The target was a CRM domain-containing protein from Bacteria, and the binder was a minibinder of 94 residues.

Target sequence: MLTGKQKRFLRAQANVLRPLMQIGKNELTDNFLKQLLPALEKRELIKISILQNTDLTPKQVAQWLVDQNLDLEVPQTIGHSLLVYRPASKEKYQVISKKVQAI
Starting binder sequence: MSAEEAGREFNELGEKFDIDVNLDVDENGKVRHLQVIVGDDDPDAKEIEIEIRNAEEFREKLEELRDRFRDEHGVELPEEFLEELDEIMERQFQ

Co-folded model of the target and the binder:
């Protein structure tokens, strides 16, 4: 579980991130997770944008992701975007998570 | 300004004032939303989110942010916070 200082750090790092992935109508699916999880393993911190062709909100997508019980966190929702964090399992990808752990 | 350096500046700003600054940046690197939260992890946290259409209106939007925190939450954002935020935004997003 992330502390408030750790979440602030992640949000601050994310302020210059462009969205890596997009999600639209009917894309809260296992296929989306199959794309998301490998990307999270390599990057640990990903910004997802929600296409404006749907009524999904960032908070609804965040809740759905948390409900999947995949050891991921959503430290930021803003505008049409959400920030997703999952520490990498492979040490070679543990860059942001190492910084988070030092806080 | 590098991405790592910008992240550090935003984090230091947030730690200094206990105010979180969140940005939504589009695929072209343009800031589209600014969200500011006072009292992070507090059940009574105060939050304002403002849409930004272009860089030219950014300083106008900072004044709107100040007014909305005062009017909606009774919170006066420190002038030094607004000045430092403006400086980071200018360096990072021009």
């Amino acid at each position: 579980m992330l502390t408030g200082k750790q979440k602030r750090f992640l949000r601050a790092q994310a302020n210059v991130l462009r969205p890596l992935m997009q999600i639209g109508k009917n894309e809260l699916t296992d296929n989306f997770l199959k794309q998301l999880l490998p990307a999270l393993e390599k990057r640990e911190l990903i910004k997802i944008s929600i296409l404006q062709n749907t009524d999904l909100t960032p908070k609804q997508v965040a809740q759905w992701l948390v409900d999947q019980n995949l050891d991921l966190e959503v430290p930021q929702t803003i505008g049409h975007s959400l920030l997703v964090y999952r520490p990498a399992s492979k040490e070679k990808y543990q860059v942001i998570s190492k910084k988070v752990q030092a806080i | 300004m590098s991405a790592e350096e910008a992240g550090r500046e935003f984090n230091e700003l947030g730690e200094k004032f206990d105010i979180d600054v969140n940005l939504d940046v589009d695929e072209n690197g343009k800031v589209r939303h600014l969200q500011v939260i006072v009292g992070d992890d507090d059940p009574d946290a105060k939050e304002i989110e403002i849409e930004i259409r272009n860089a030219e209106e950014f300083r106008e939007k900072l004044e709107e942010l100040r007014d909305r925190f005062r009017d909606e939450h009774g919170v006066e954002l420190p002038e030094e916070f607004l000045e430092e935020l403006d400086e980071i935004m200018e360096r990072q997003f021009q």

Every structure and every binding outcome described here was the output of a structure prediction model; none was measured in a laboratory.

The first candidate carried G to D at position 7, in the binder's first helix. The mutation was predicted to make binding far weaker. In the parent, the backbone of G7 hydrogen-bonded to Q13 of the target. D7 still reached Q13, with a hydrogen bond and close contact, but the backbone bond from the binder's G14 to the target's R8 was lost. Glycine has no side chain, so the added bulk and charge may have disturbed how the helix sat. The parent stayed as it was.

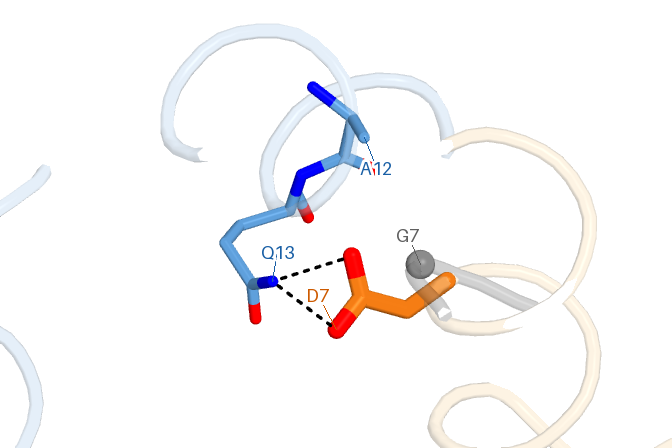
Close-up of G to D at binder position 7, with the old side chain in gray, the new one in orange and target residues A12 and Q13 in blue. Here and below, any dashes link polar atoms that lie close in one sampled model; the text counts only contacts that most of the models share.

The next candidate carried R to E at position 8, the neighboring helix residue. Versus the parent, it was predicted to bind equally well. The binder's R8 made only light contact with the target's Q13, and E8 made similarly light contact with F9 and Q13. Even a full reversal of charge seemed to matter little where the side chain had so slight a role. The mutation was not carried forward.

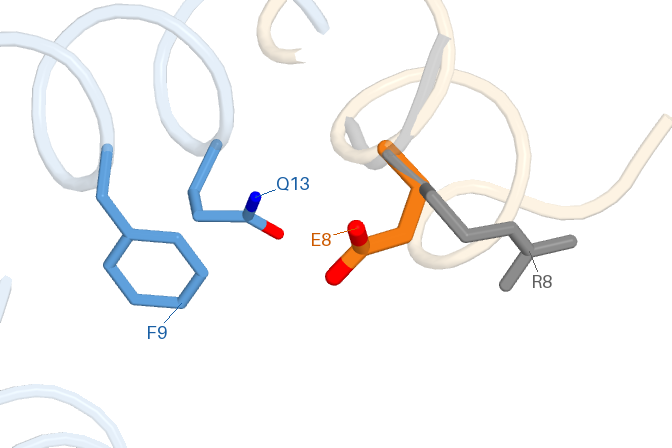
Close-up of R to E at binder position 8, with target residues F9 and Q13.

Four mutations came together in the next candidate: N to F at position 11 in helix 1, and D to E at 26, E to V at 27 and N to L at 28, all in a loop. Under this set, predicted affinity for the target went down. F11 moved from the target's F9 to A12, and E26 gained a hydrogen bond to H80. Against that, E27's backbone bond to R18 disappeared, as did V21's backbone bond to N15 and L23's contact with N15. The lost contacts may have outweighed the new ones, but the four mutations could not be separated. The parent was kept.

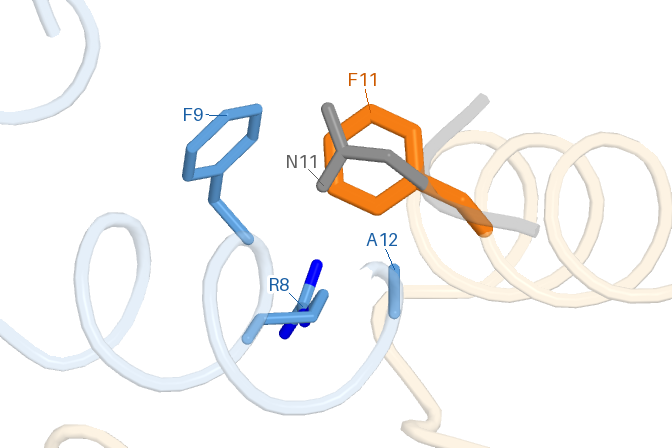
Close-up of N to F at binder position 11, with target residues R8, F9 and A12.

L to K at position 34, in the binder's second strand, was tried alone. It was predicted to make binding weaker. Both the old and the new side chain only grazed the target's I78. Elsewhere, D42 gained a salt bridge with K7 and E4 came to rest on V16, while L23 lost its contact with N15. These contacts did not explain the drop; replacing a greasy side chain with a charged one beside I78 may have been unfavorable in itself. The parent was unchanged.

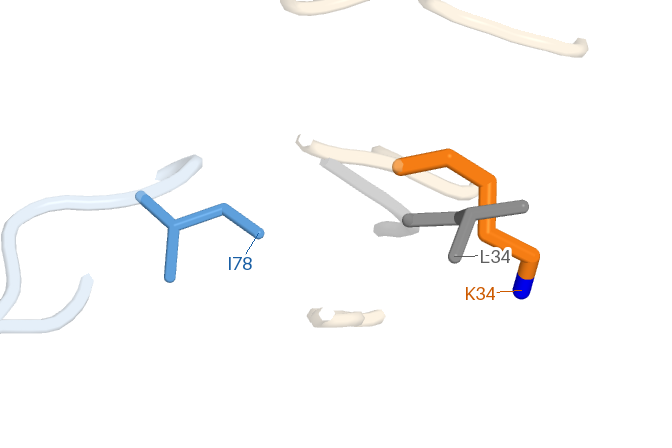
Close-up of L to K at binder position 34, with target residue I78.

The same position was then given L to R. Versus the parent, this mutation was predicted to bind worse. R34, like L34, touched I78 only lightly, while the binder's H33 next door lost its contact with that isoleucine. As with lysine, a positive charge had replaced a hydrophobic side chain, and the same inference fits both. The parent stayed in place.

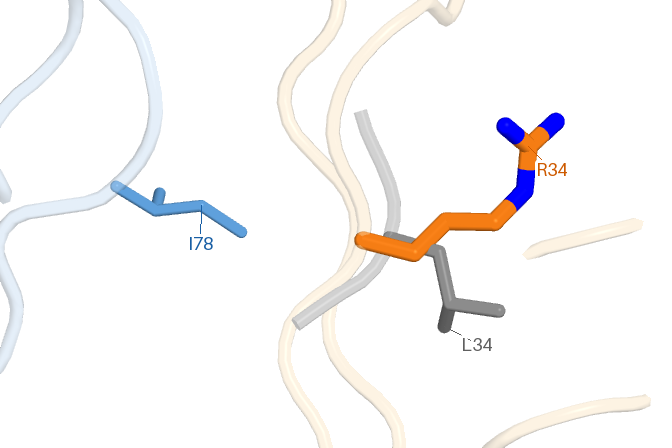
Close-up of L to R at binder position 34, with target residue I78.

D to T at position 24, in strand 1, was paired with N to D at position 28, in the loop that follows. Under this pair, predicted affinity for the target held steady. D24 had rested on I78 while its side chain hydrogen-bonded to the backbone of H80 and to S81. T24 kept the contact with I78 but neither hydrogen bond, and residue 28 did little before or after. New contacts from E4 to V16 and from N11 to N15 may have compensated. Neither mutation was carried forward.

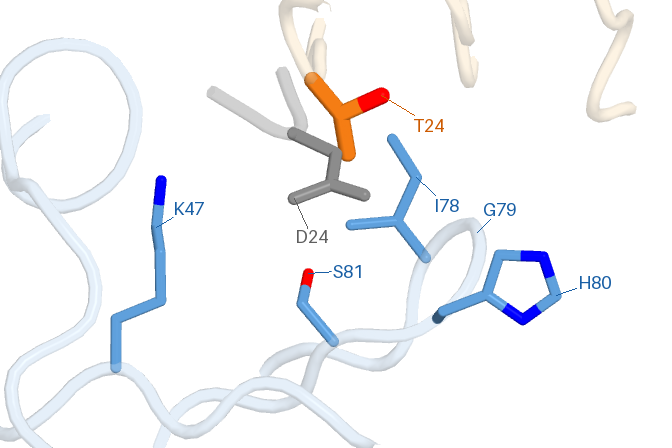
Close-up of D to T at binder position 24, with target residues K47, I78, G79, H80 and S81.

The next candidate combined D to N at position 20 and N to K at 22, both in strand 1, with H to Y at 33 in strand 2 and E to K at 49 in strand 3. The set was predicted to make binding far weaker. In the parent, D20 formed salt bridges with R8 and R11 of the target, N22 hydrogen-bonded to Q76, H33 lay over I78 and G79, and E49 hydrogen-bonded to the backbone of G79. The model did not place the mutated binder with confidence, so its contacts could not be read. The set removed two negative charges and added two positive ones opposite a surface rich in arginine and lysine, which may have caused repulsion. No single mutation could be blamed, and the parent stood.

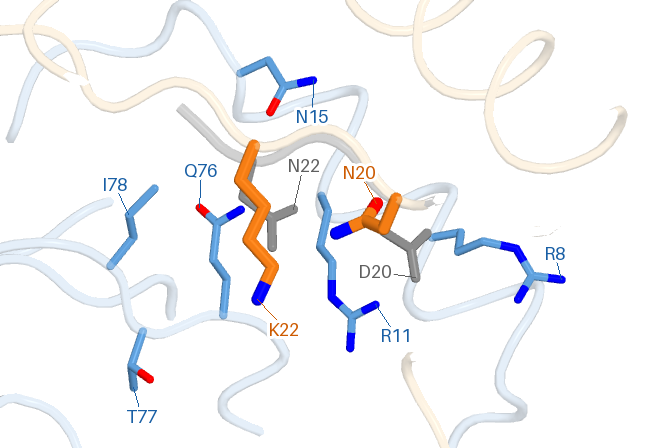
Close-up of N to K at binder position 22 and D to N at position 20, with target residues R8, R11, N15, Q76, T77 and I78.

Another set of four followed: G to N at position 7, N to R at 22, V to F at 25 and E to R at 49. Versus the parent, it was predicted to bind far worse. Again the model gave no dependable placement. The parent's V25 had made only light contacts, mostly around R18 and its neighbors, whereas N22 and E49 had hydrogen-bonded to the target. Positive charge had again been added at positions 22 and 49, so repulsion was again a plausible contributor, though the set did not isolate it. The parent was retained.

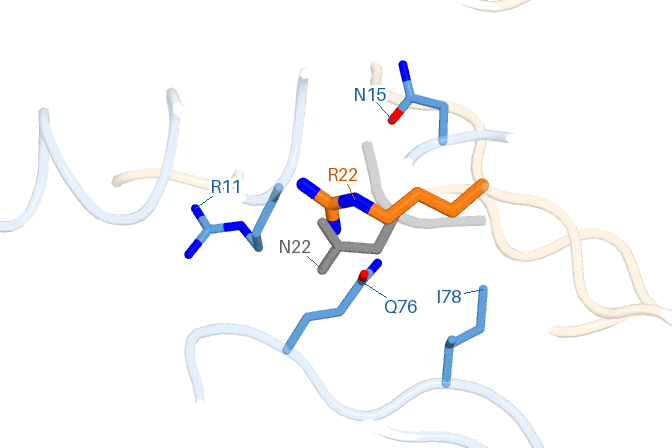
Close-up of N to R at binder position 22, with target residues R11, N15, Q76 and I78.

A to I at position 3 and G to N at 14, both in helix 1, were combined with D to Y at 20 and D to T at 41. Under these four mutations, predicted affinity for the target went down. Y20 lay against R11 and A12 and hydrogen-bonded to the backbone of A12, but D20's salt bridges with R8 and R11 were gone. So was the backbone bond from G14 to R8. I3 gained contact with R18, and T41 with G4, K5 and R8. The loss of two acidic side chains facing a basic surface may have outweighed these gains. The parent did not change.

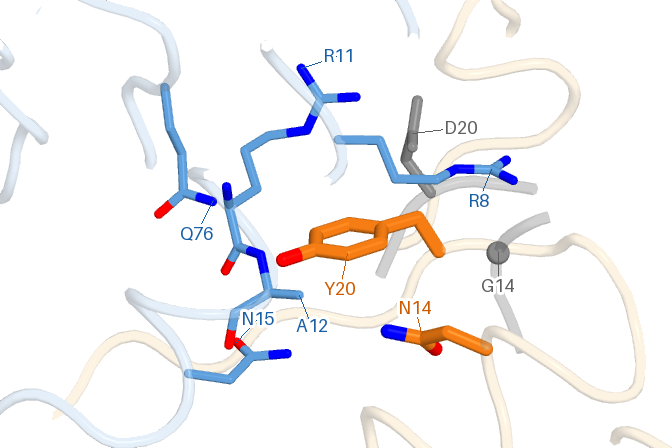
Close-up of D to Y at binder position 20 and G to N at position 14, with target residues R8, R11, A12, N15 and Q76.

A to E at position 45, in a loop, was tested alone. It was predicted to make binding stronger. A45 had made no lasting contact with the target, whereas E45 formed a salt bridge with R11. The binder's D24 also came to rest on G79. Because the mutation stood alone, the gain could be assigned to it, and the new pairing of opposite charges was the likeliest reason. E45 was carried forward into the new parent.

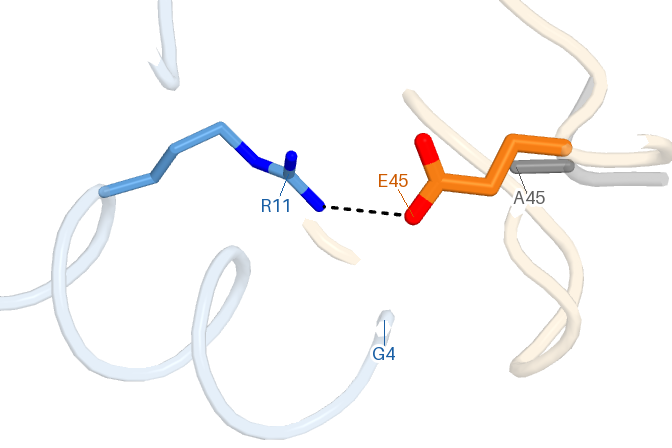
Close-up of A to E at binder position 45, with the old binder laid onto the new pose and target residues G4 and R11.

On that parent, H to K at position 33, in strand 2, was tried. Versus the parent, the mutation was predicted to bind far worse. H33 had lain over I78 and G79; K33 kept only G79. Its neighbors suffered too, as D24 lost its contact with G79 and its bond to the backbone of H80, and E49 lost its bond to the backbone of G79. Lysine lacks histidine's flat aromatic ring, which may have suited I78 better. The parent with E45 was kept.

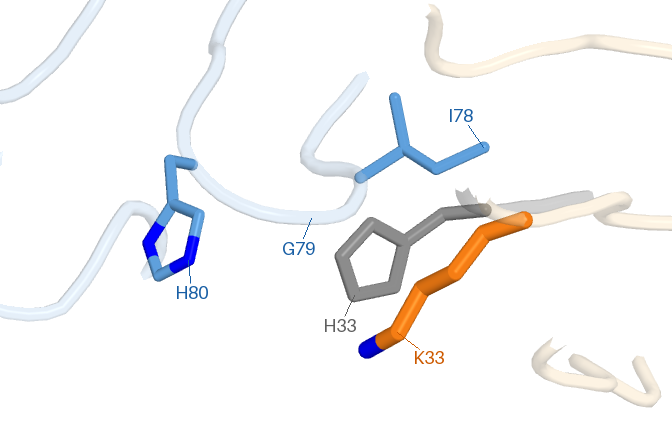
Close-up of H to K at binder position 33, with target residues I78, G79 and H80.

F to N at position 10 in helix 1 was paired with Q to M at position 35 in strand 2. Under this pair, predicted affinity for the target went down by a large margin. The side chain of Q35 had hydrogen-bonded to the backbone of T77 while resting on I78; M35 kept only the contact with I78. F10 had touched N15 lightly, and N10 did not reach the target. Methionine cannot replace glutamine's hydrogen bond, a likely part of the loss, but the share due to position 10 remained unknown. The parent was unchanged.

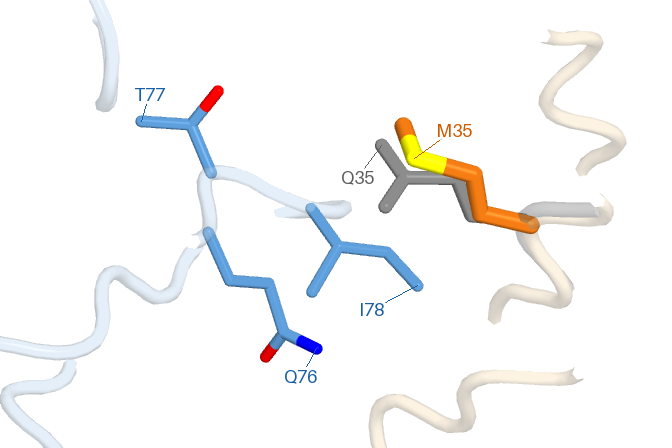
Close-up of Q to M at binder position 35, with target residues Q76, T77 and I78.

D to E at position 20 was combined with L to Q at position 23, both in strand 1. The pair was predicted to make binding stronger. E20 kept the salt bridge with R11 and lay against both R8 and R11, where D20 had rested on R8 alone. At position 23 the backbone bond to N15 remained, and the new glutamine side chain added a hydrogen bond to the backbone of N15. D41 also gained a bond to the backbone of G4, although N22 and I37 lost contact with R11. A longer acid and a polar side chain may both have helped, but their shares were not separated. Both mutations joined E45 in the parent.

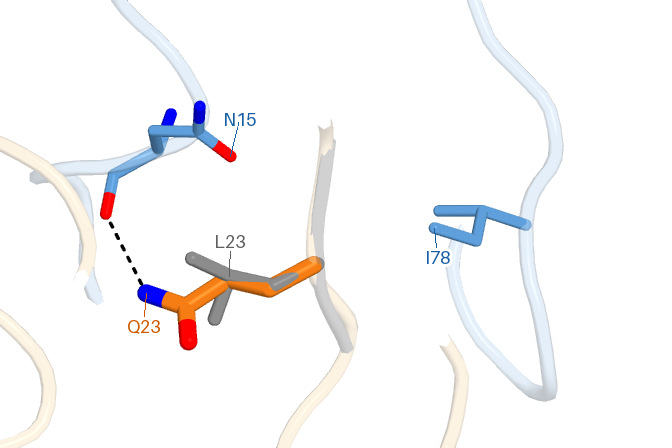
Close-up of L to Q at binder position 23, with target residues N15 and I78.

F to Y at position 93, in helix 3, came next as a single mutation. Versus the parent, it was predicted to bind equally well. Neither side chain had a lasting contact with the target, which fits the absence of an effect. The parent kept F93.

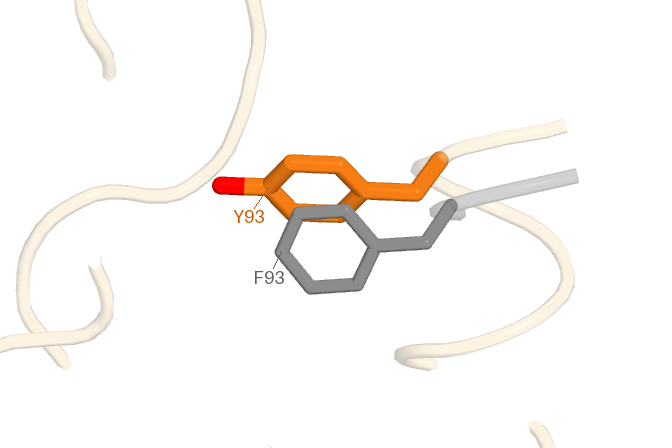
Close-up of F to Y at binder position 93, with no target residue close enough to be drawn.

D to L at position 24 was then tested alone. Under this mutation, predicted affinity for the target went down. L24 rested on I78 and S81, but D24's hydrogen bonds to S81 and to the backbone of H80 were lost. Threonine had also lacked those bonds, without a clear penalty in its earlier pairing, so their loss alone may not be the whole reason; a greasy side chain may simply suit this polar spot poorly. D24 was retained.

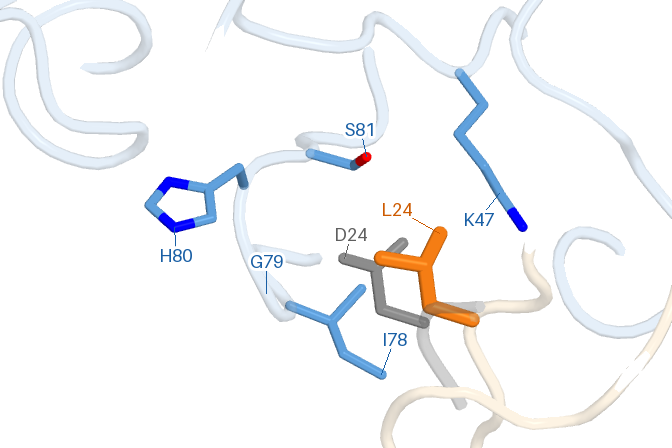
Close-up of D to L at binder position 24, with target residues K47, I78, G79, H80 and S81.

The next candidate joined N to G at position 22 and V to A at 25, both in strand 1, with E to D at 57 in helix 2 and F to Y at 93 in helix 3. The set was predicted to make binding stronger. N22 had touched R11, N15, Q76 and I78 only lightly, and G22 kept all but R11. The other three positions had no lasting contact before or after, and H33 regained its contact with I78. These small changes did not clearly explain the gain, which could not be assigned to any one mutation. All four were carried forward, joining E45, E20 and Q23.

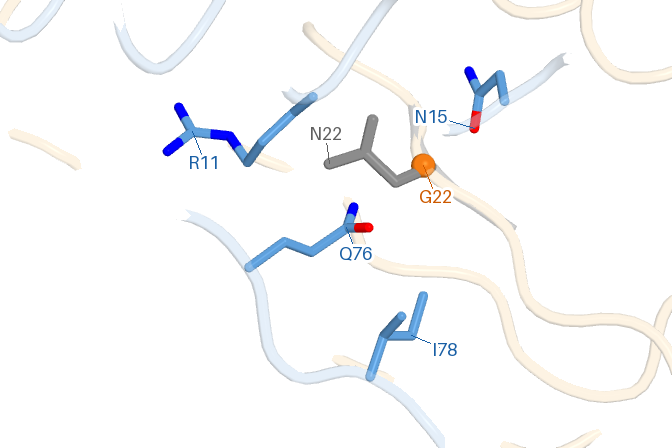
Close-up of N to G at binder position 22, with target residues R11, N15, Q76 and I78.

N to E at position 11, in helix 1, was paired with D to E at position 18, in the loop after it. Versus the parent, the pair was predicted to bind worse. N11 had by now hydrogen-bonded to N15 and to the backbone of A12; E11 kept only the first of these bonds. D18's salt bridge with R8 was lost, as E18 no longer reached the target. The longer acid apparently fitted less well at position 18, though the pair left each mutation's share open. The parent was kept.

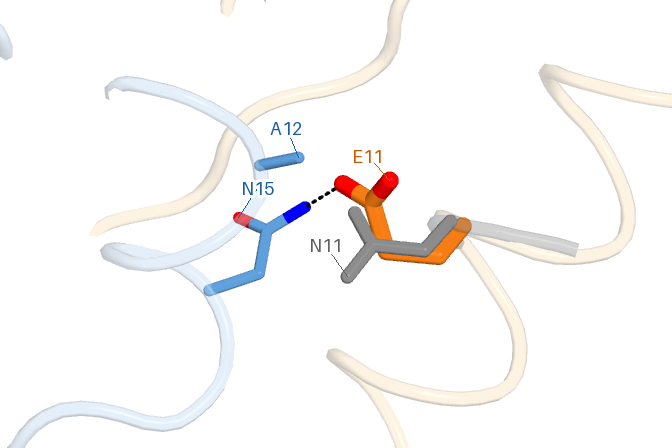
Close-up of N to E at binder position 11, with target residues A12 and N15.

A to H at position 3 and N to T at 11, both in helix 1, were combined with D to N at 40 and D to Q at 42, in a loop. Under this set, predicted affinity for the target went down. H3 gained contact with V16, L17 and R18, and N40 with R8. However, T11 kept the bond to N15 but not the one to the backbone of A12, and D42's salt bridge with K7 vanished. Removing two negative charges near a basic surface may have contributed, but no single mutation was isolated. None was adopted.

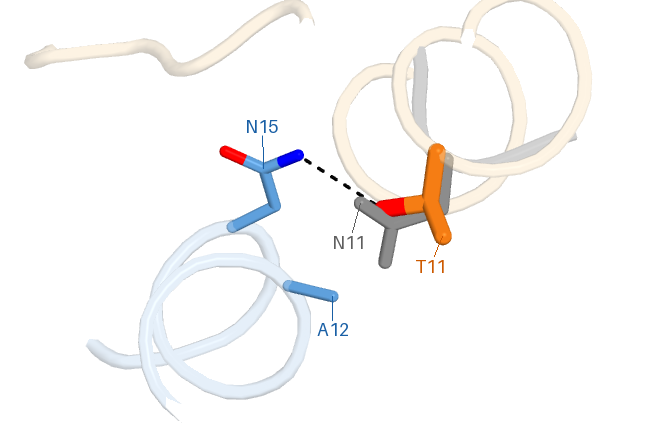
Close-up of N to T at binder position 11, with target residues A12 and N15.

The best design was therefore the parent carrying E20, G22, Q23, A25, E45, D57 and Y93, predicted to bind far better than the starting sequence.

Final binder sequence: MSAEEAGREFNELGEKFDIEVGQDADENGKVRHLQVIVGDDDPDEKEIEIEIRNAEDFREKLEELRDRFRDEHGVELPEEFLEELDEIMERQYQ

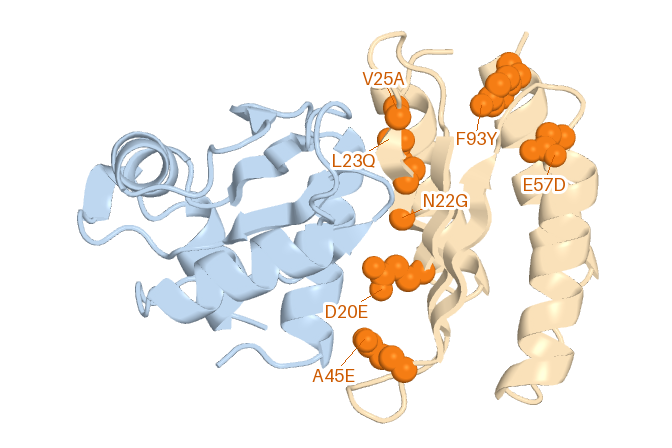
The whole final complex, with the target in pale blue, the binder in pale orange and the side chains that differ from the start as orange spheres.

Taken together, the predictions favored a binder that met the target's basic helix with acidic side chains. Glutamate at position 45, facing R11, had the clearest support because it was tested alone. Glutamate at 20, against R8 and R11, was favored only alongside Q23, whose side chain bonded to the backbone of N15. Aspartates at 18 and 42, paired with R8 and K7, were worth keeping, though their replacements were tested only in company. Asparagine at 11 outperformed phenylalanine, glutamate and threonine, always within larger sets.

Around I78 and its neighbors, the predictions favored histidine at 33 over lysine, leucine at 34 over lysine or arginine, and a polar residue at 24, where leucine did worse. Glutamine at 35 and glutamate at 49 supplied hydrogen bonds to the target's backbone, and the sets that replaced them fared far worse. Glycine at 7 was best left alone. The main things to avoid were added positive charge at 33 and 34 and, with less certainty, at 22 and 49, along with any loss of the acids that face the target's arginines and lysines.